Nanobody variants against lipopolysaccharide assembly protein B

The surface covered by this nanobody lay on bacterial lipopolysaccharide assembly protein B and was built mostly from helices, with short loops between them. It presented a mixture of aromatic, aliphatic, polar and charged side chains. Any effect on binding described here, like every structure, was predicted by computation rather than measured.

The target sequence was: MGDVRSHIERGVAYKINGQYDEALTELRQAVQLAPDNAEAHHQLGLVLGFVGEFEQSLAELERAVQIDGRNVVIRNDLALTYAMLGMYEEARAQFEEVLRQDPTNEVALKQIQFLQF

The starting nanobody was: QVQLQESGGGLVQPGGSLRLSCAASGFSIELFPMSWVRQAPGEGREWVSSIARKNPQTFYAKSVKGRFTIARDNVKNTLYLLMDSLKSDDTAVYYCAKGDDDFGWGNLSWGQGTQVTVSS

Predicted starting complex, target first:
Amino acid sequence: MGDVRSHIERGVAYKINGQYDEALTELRQAVQLAPDNAEAHHQLGLVLGFVGEFEQSLAELERAVQIDGRNVVIRNDLALTYAMLGMYEEARAQFEEVLRQDPTNEVALKQIQFLQF
Amino acid sequence: QVQLQESGGGLVQPGGSLRLSCAASGFSIELFPMSWVRQAPGEGREWVSSIARKNPQTFYAKSVKGRFTIARDNVKNTLYLLMDSLKSDDTAVYYCAKGDDDFGWGNLSWGQGTQVTVSS
């Protein structure tokens, strides 16, 4: 079983190894044990995106942003997921918020150029 | 420097087949998640398929599952998209994308794209 941190660490290790089914198992357990842990939701959202479950991925990333709205890494990942789905207005809004918090953020600066209408 | 160059697009009749290639340099493609994404005229980008690093699980959008196959050749450092039973809805510029080794899409690199046109 392990604690929440152990589940997150195993989930991330599986993600890095490309073992996405195993990563999902661990990260779902982490979210169940600690529903207010932004990192658990963040990592679960990332792996869901890699397996093409974009509706669930967005839900998890949006939750992570709600929990930790000043984490620009999470917000960039949410914005990129919107962009992958062609939701360019939503992606741009998130990248603009990243740039309001961190005006030199290289990911947001680069990506917002590709979202021109 | 990370570079991705797509090729293999072209004009094909409905029901036809194409193989797209994405030659990668500056990194080893087996060490990163890799994806195909497409953009049809007047539309946003649509994810098509992904392949996991090392232990290559593969994933497909519902619209292409059973018709498209993602594969890679680690010796040639090249990603492929094998497209069968092509439909007019598959007309798009196809891009390959390199994911981040750490956590996800947050540092995607894109190629220039290759045009696929399916018309009778």

Numbering runs sequentially along each chain and follows no antibody scheme. At the start, Pro33 in the nanobody's first binding loop, CDR1, rested on target Phe50. CDR2 lay along target Ile16, Gly18 and Tyr20, while CDR3 reached target Lys15, Gly49, Phe50 and Met84. In the binder's framework, Trp47 met target Gly52 and Phe54, and Val37 and Trp110 met target Met84. Each variant was made from the incumbent, the best design so far, and its mutations were carried forward only if it ranked higher.

A52R replaced a CDR2 alanine that sat against target Gly18 and Tyr20. The mutation was predicted to be harmful. No reliable pose emerged, but a long, charged arginine probably could not fit where a methyl group had been.

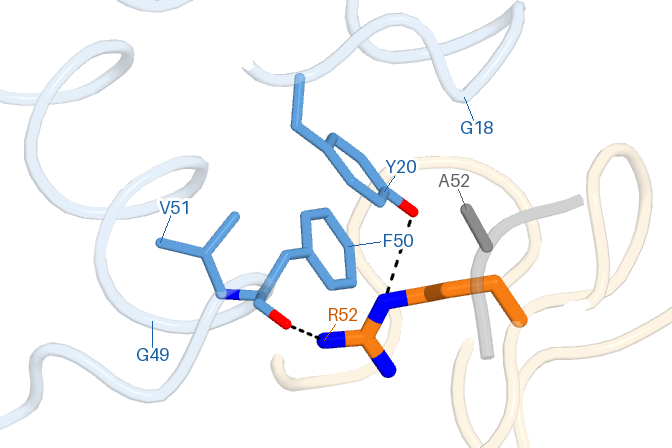
A52R is shown near target Gly18 and Tyr20, with the old side chain gray, the new one orange and target residues blue. Here and below, any dashes link polar atoms that lie close in one sampled model; a bond that most other predictions lack is treated as absent in the text.

R53H and Q57W were tried together in CDR2. Arg53 had touched target Ile16 and hydrogen-bonded to its backbone, while Gln57 had bonded to the backbone of target Tyr20. This variant came out behind in the prediction. Its placement was uncertain, and although the rings may have disrupted those bonds, neither mutation could be blamed alone.

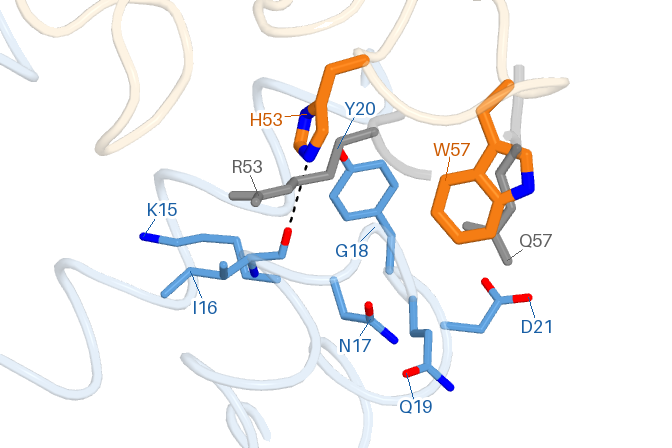
R53H and Q57W are shown with target Ile16 and Tyr20.

R53G removed that arginine side chain from beside target Ile16. The change was predicted to be harmless but no improvement, so the incumbent stayed. Gly53 made no lasting contact, while binder Asn55 gained a hydrogen bond to target Asn17, which may have compensated.

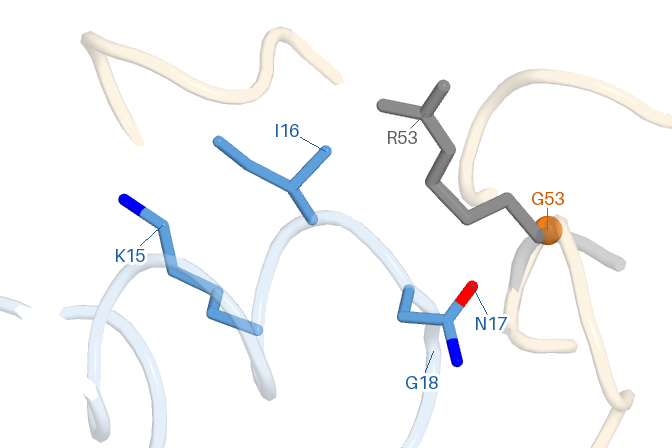
R53G is shown beside target Ile16 and Asn17.

W105Y altered the CDR3 tryptophan lying on target Gly49, Phe50 and Met84. The variant was expected to be a weaker binder. It could not be placed with confidence; perhaps a single ring covered too little of this nonpolar patch.

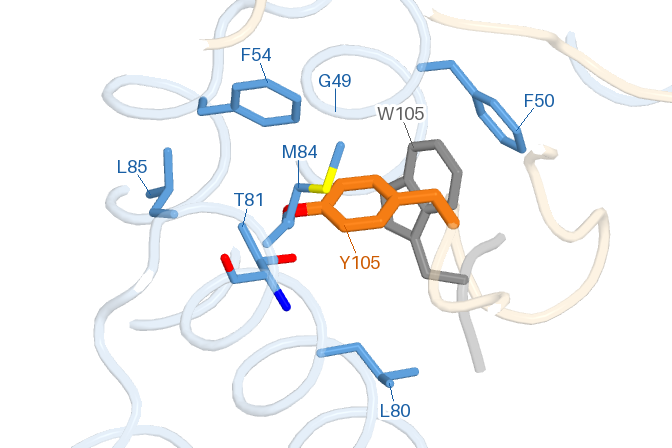
W105Y is shown among target Gly49, Phe50 and Met84.

N55T changed a CDR2 asparagine that only grazed target Asn17, Gly18 and Gln19. It came out ahead in the prediction and became the incumbent. Thr55 settled against target Gly18 and hydrogen-bonded to its backbone, suggesting that a short, branched residue fitted this loop more closely.

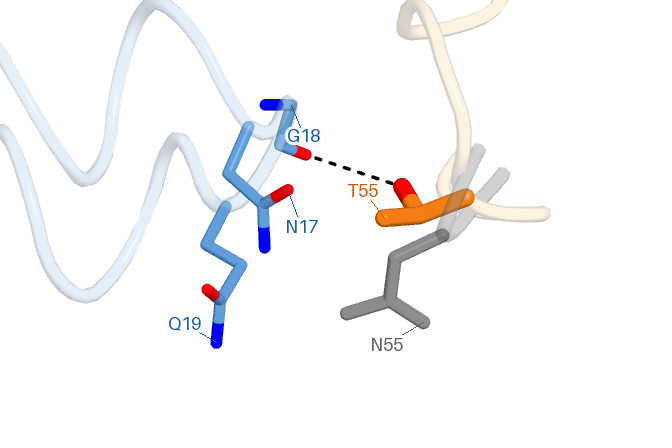
N55T is shown with target Asn17, Gly18 and Gln19.

W105L replaced the binder tryptophan that now spanned target Gly49, Phe50, Phe54, Thr81 and Met84. The result was a poorer predicted binder. Leucine reached only target Phe50, so a nonpolar side chain apparently needed the breadth of tryptophan to serve here.

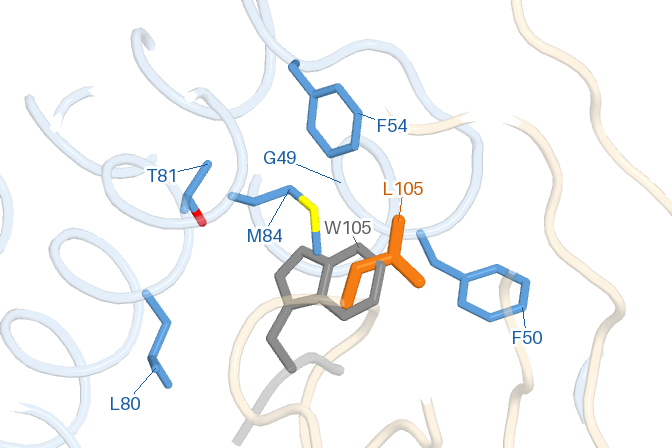
W105L is shown against target Phe50, Phe54 and Met84.

F59E and W105I combined another replacement of that tryptophan with a change to CDR2 Phe59, which leaned on target Tyr20 and Val51. The pair was predicted to be very harmful. No dependable pose was found. Removing aromatic cover from two patches was a plausible cause, though the shares could not be separated.

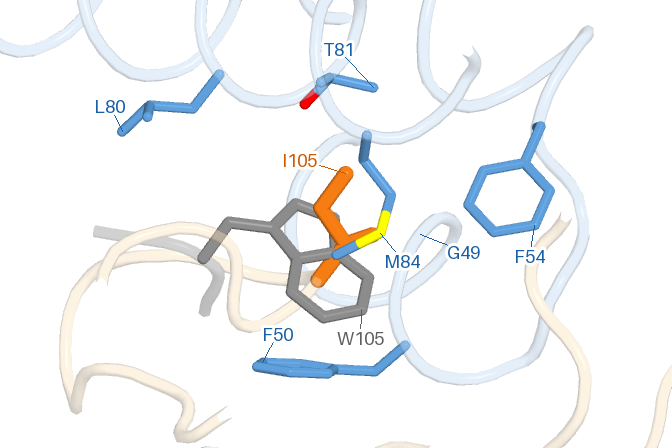
W105I is shown near target Phe50 and Met84, with the variant laid onto the earlier design's pose.

G104P and L108I both fell in CDR3, where Gly104 had skimmed target Leu46 and Phe50 and Leu108 had rested on target Met84. This variant was expected to be a stronger binder, and both mutations were kept. Pro104 pressed against target Leu46, Gly49 and Phe50, whereas Ile108 hardly reached target Met84. Binder Gln57 and Phe103 gained contacts with target Asp21 and Asp77, respectively, while binder Arg53 and Trp105 lost their packing against target Ile16 and Phe50. Proline may have filled a gap and stiffened the loop, but it was not tested alone.

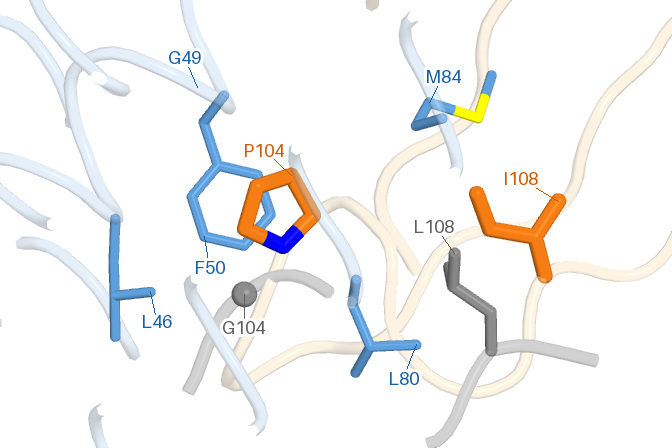
G104P and L108I are shown with target Leu46, Phe50 and Met84.

K54G and D102S changed a CDR2 lysine that brushed target Asn17 and a CDR3 aspartate that held target Lys15 through a salt bridge and a backbone hydrogen bond. Together they were predicted to be helpful, and both were carried forward. Binder Gly54 had no steady partner, and Ser102 only grazed target Leu46, Phe50 and Asp77. Elsewhere, binder Gly44, Trp47 and Arg53 gained contacts with target Tyr88, Met84 and Asn17, respectively, while other contacts lapsed, including the bond from Thr55 to target Gly18. These exchanges did not clearly explain the gain.

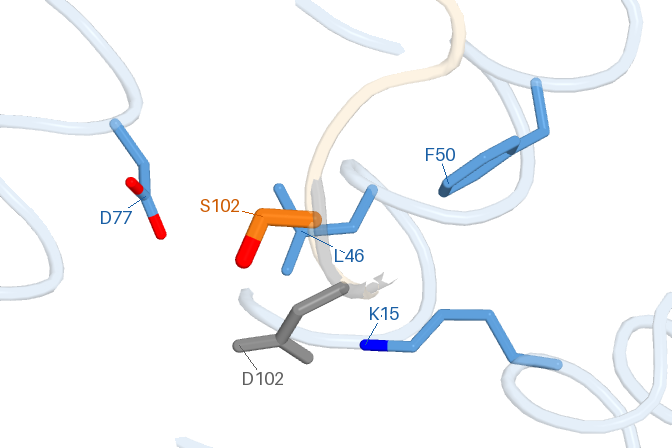
D102S is shown near target Lys15, Leu46, Phe50 and Asp77.

F103W enlarged a CDR3 ring nestled against target Leu46, Asp77 and Leu80. The variant came out far behind in the prediction. Tryptophan hydrogen-bonded to target Asp77 but left Leu80, and framework contacts with target Tyr88 and Met84 were lost. The larger ring probably sat poorly, at a cost the new bond could not repay.

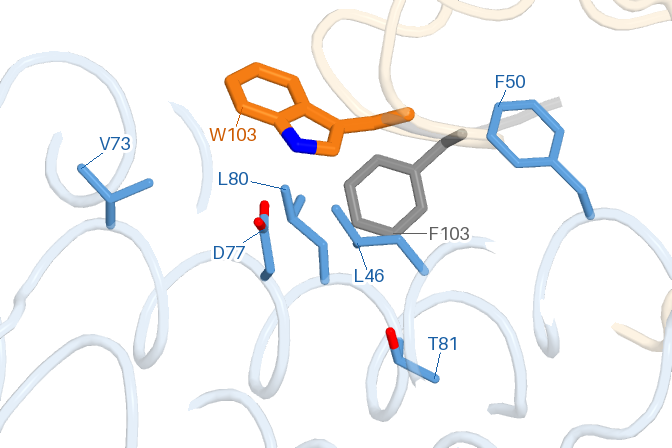
F103W is shown among target Leu46, Asp77 and Leu80.

F59D put aspartate in place of the CDR2 ring lying on target Tyr20 and Val51. A much weaker binder was expected. There was no trustworthy pose, but a short, charged side chain would be a poor partner for these largely nonpolar neighbors.

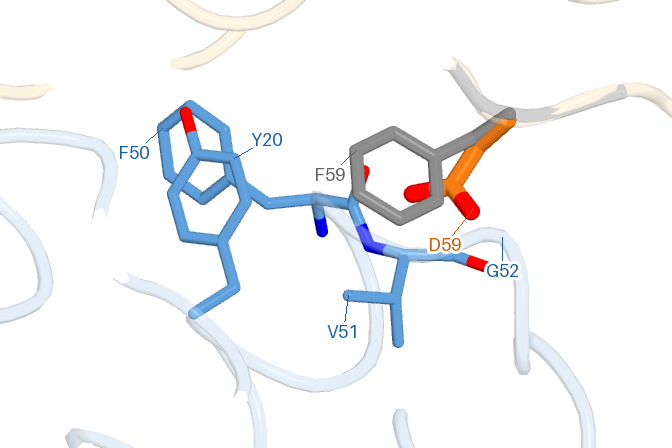
F59D is shown beside target Tyr20 and Val51, with the variant laid onto the earlier design's pose.

D100S changed a CDR3 aspartate at the fringe of target Phe50. It gave a better predicted binder and became the incumbent. Serine remained just as peripheral. However, binder Ala52 regained target Gly18, Gln57 bonded to the backbone of target Tyr20, and Phe103 reached target Met84, while some framework contacts with target Met84 and Tyr88 disappeared. The benefit was probably indirect, perhaps through the shape of the loop.

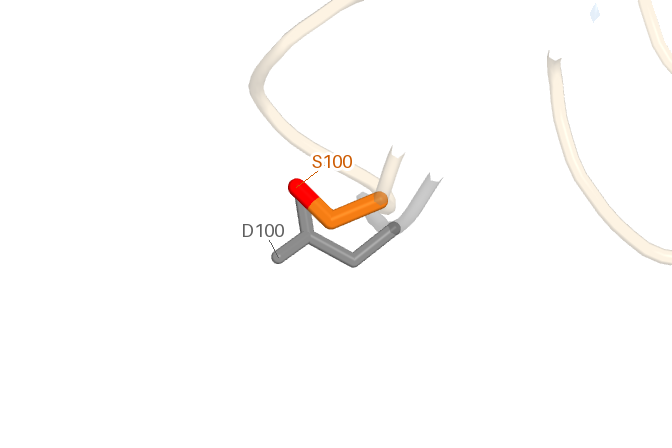
D100S is shown with no target residue close enough to be drawn.

P33K replaced the CDR1 proline resting on target Phe50. This mutation was predicted to be very harmful. The complex could not be modelled confidently, though lysine plausibly brought charge to a nonpolar contact while removing proline's restraint on the backbone.

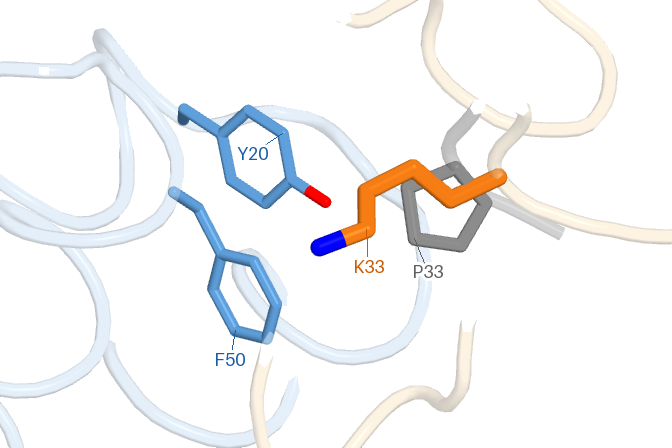
P33K is shown with target Tyr20 and Phe50.

Q57R altered the CDR2 glutamine that now lay against target Gln19 and Asp21 and hydrogen-bonded to target Glu22 and the backbone of Tyr20 and Asp21. The variant was a far poorer predicted binder. Arginine formed a salt bridge with target Asp21, but the pose shifted, and binder Ala52 and Phe103 left target Gly18 and Met84. A charge pair apparently could not replace the amide's fitted hydrogen bonds.

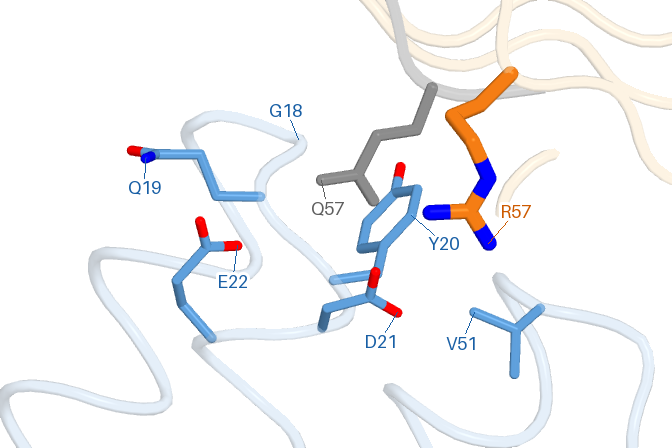
Q57R is shown near target Gln19, Tyr20, Asp21 and Glu22.

R53L exchanged the CDR2 arginine, by then resting on target Asn17, for leucine. It came out level in the prediction and was not kept. Leu53 touched target Asn17 and Gly18, while binder Ile108 lost target Lys110. As with glycine, the result suggested that this position did not need arginine.

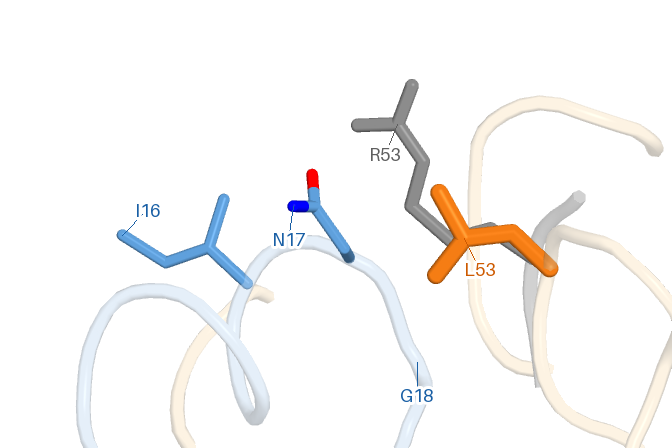
R53L is shown beside target Ile16, Asn17 and Gly18.

F103Y added a hydroxyl to the CDR3 ring contacting target Leu46, Asp77, Leu80 and Met84. The variant was expected to be a much weaker binder. Tyrosine kept only target Leu46 and Asp77, and binder Pro104 and Trp105 each lost an interaction with target Met84. Like tryptophan, it may have been too large or too polar for this site.

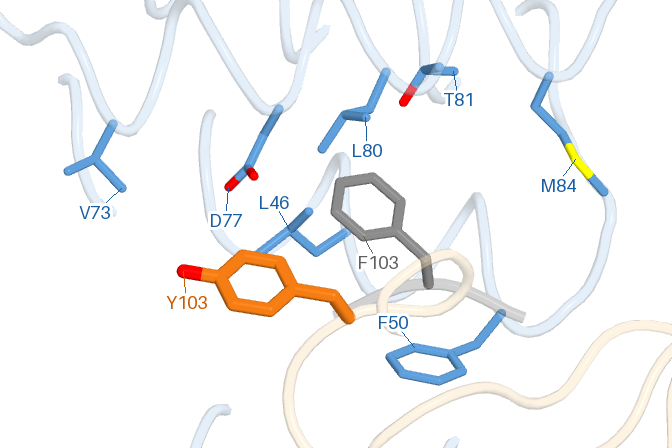
F103Y is shown among target Leu46, Asp77, Leu80 and Met84.

D101E and N107L were paired in CDR3. Asp101 had touched target Ile16, and Asn107 had met target Ala83 and hydrogen-bonded to target Gln111. The pair finished far behind in the prediction. Glu101 kept its contact, but Leu107 scarcely reached target Gln111, and binder Gln57 lost its bond to target Tyr20. Losing the asparagine's hydrogen bond may have mattered, although neither mutation was isolated.

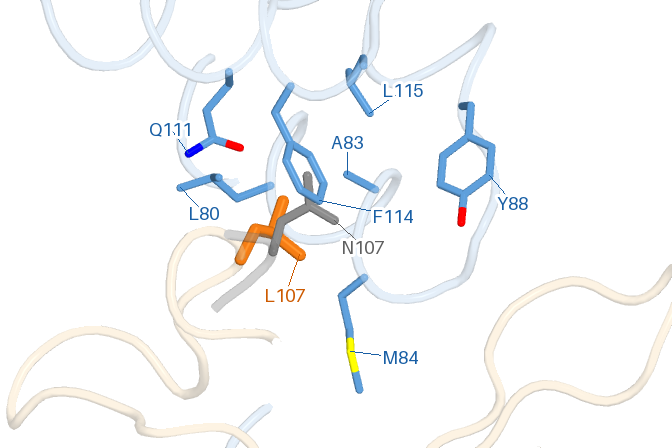
N107L is shown with target Ala83 and Gln111.

Q57R and N107E replaced two binder amides, one bonded to target Tyr20, Asp21 and Glu22, the other to target Gln111. The combination was predicted to be harmful. Arg57 again paired with target Asp21 in a shifted pose, and Glu107 found no stable partner. Lost hydrogen bonds were a likely cause, but the contacts did not explain why the penalty was milder than for Q57R alone.

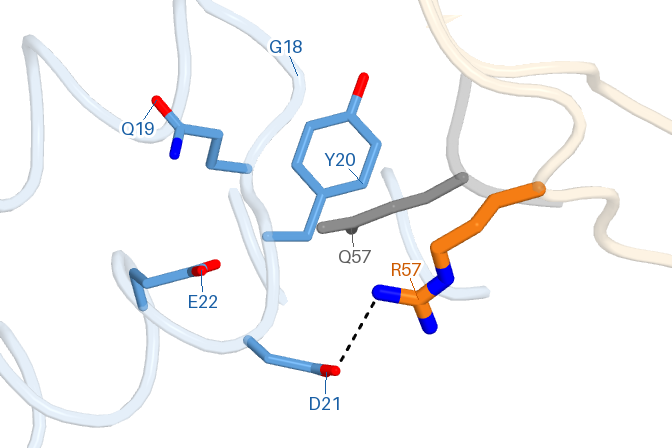
Q57R is shown alongside target Tyr20, Asp21 and Glu22.

Q57H and D101P changed that same hydrogen-bonding glutamine and the CDR3 aspartate beside target Ile16. This was a much poorer predicted binder. Pro101 still met target Ile16, but His57 merely brushed target Gly18, and binder Phe103 and Pro104 came away from target Met84. Either the missing glutamine bonds or a proline-constrained loop could have contributed.

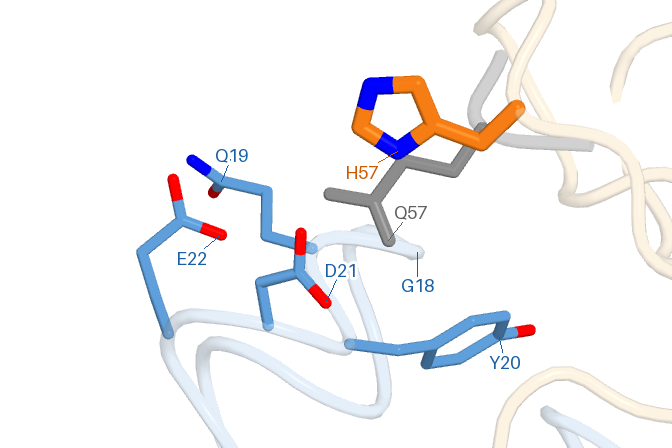
Q57H is shown near target Gly18, Tyr20 and Asp21.

The best design overall was the incumbent established by D100S, carrying K54G, N55T, D100S, D102S, G104P and L108I. It came out far ahead of the start in the prediction, with a confidently modelled interface.

Its sequence was: QVQLQESGGGLVQPGGSLRLSCAASGFSIELFPMSWVRQAPGEGREWVSSIARGTPQTFYAKSVKGRFTIARDNVKNTLYLLMDSLKSDDTAVYYCAKGSDSFPWGNISWGQGTQVTVSS

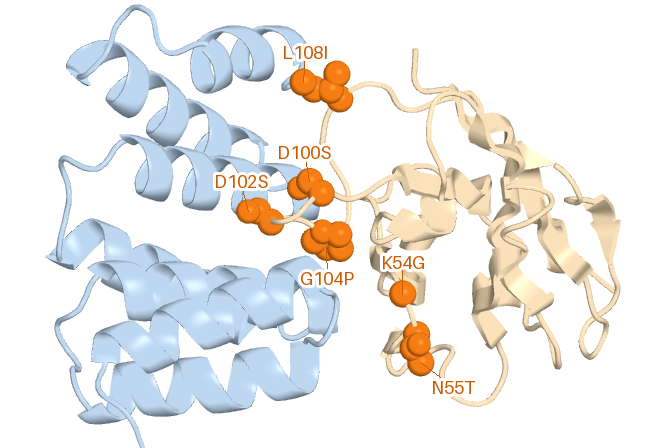
The whole final complex is shown with the target pale blue, the binder pale orange and the side chains that differ from the start as orange spheres.

Taken together, the predictions favored closely fitted nonpolar cover on this target. In CDR3, that meant Phe103 against target Leu46, Asp77, Leu80 and Met84, and a broad Trp105 against target Phe54 and Met84. Between them, Pro104, which arrived with Ile108, covered target Gly49 and Phe50. The other loops supplied Pro33 on target Phe50, a small Ala52 by target Gly18 and Tyr20, and an aromatic Phe59 on target Tyr20 and Val51. Framework Trp47 and Arg45 also made contacts but were never varied.

Around this core, the predictions favored neutral polar residues on the binder: glutamine at 57 for hydrogen bonds from target Tyr20 to Glu22, threonine at 55, serine at 100 and, on paired evidence only, serine at 102 and asparagine at 107. Binder position 53 tolerated both glycine and leucine. The changes to avoid, by these predictions, were charges at binder positions 33, 52 and 59, larger or more polar rings at 103, smaller side chains at 105, and trading the hydrogen bonds of Gln57 for a salt bridge.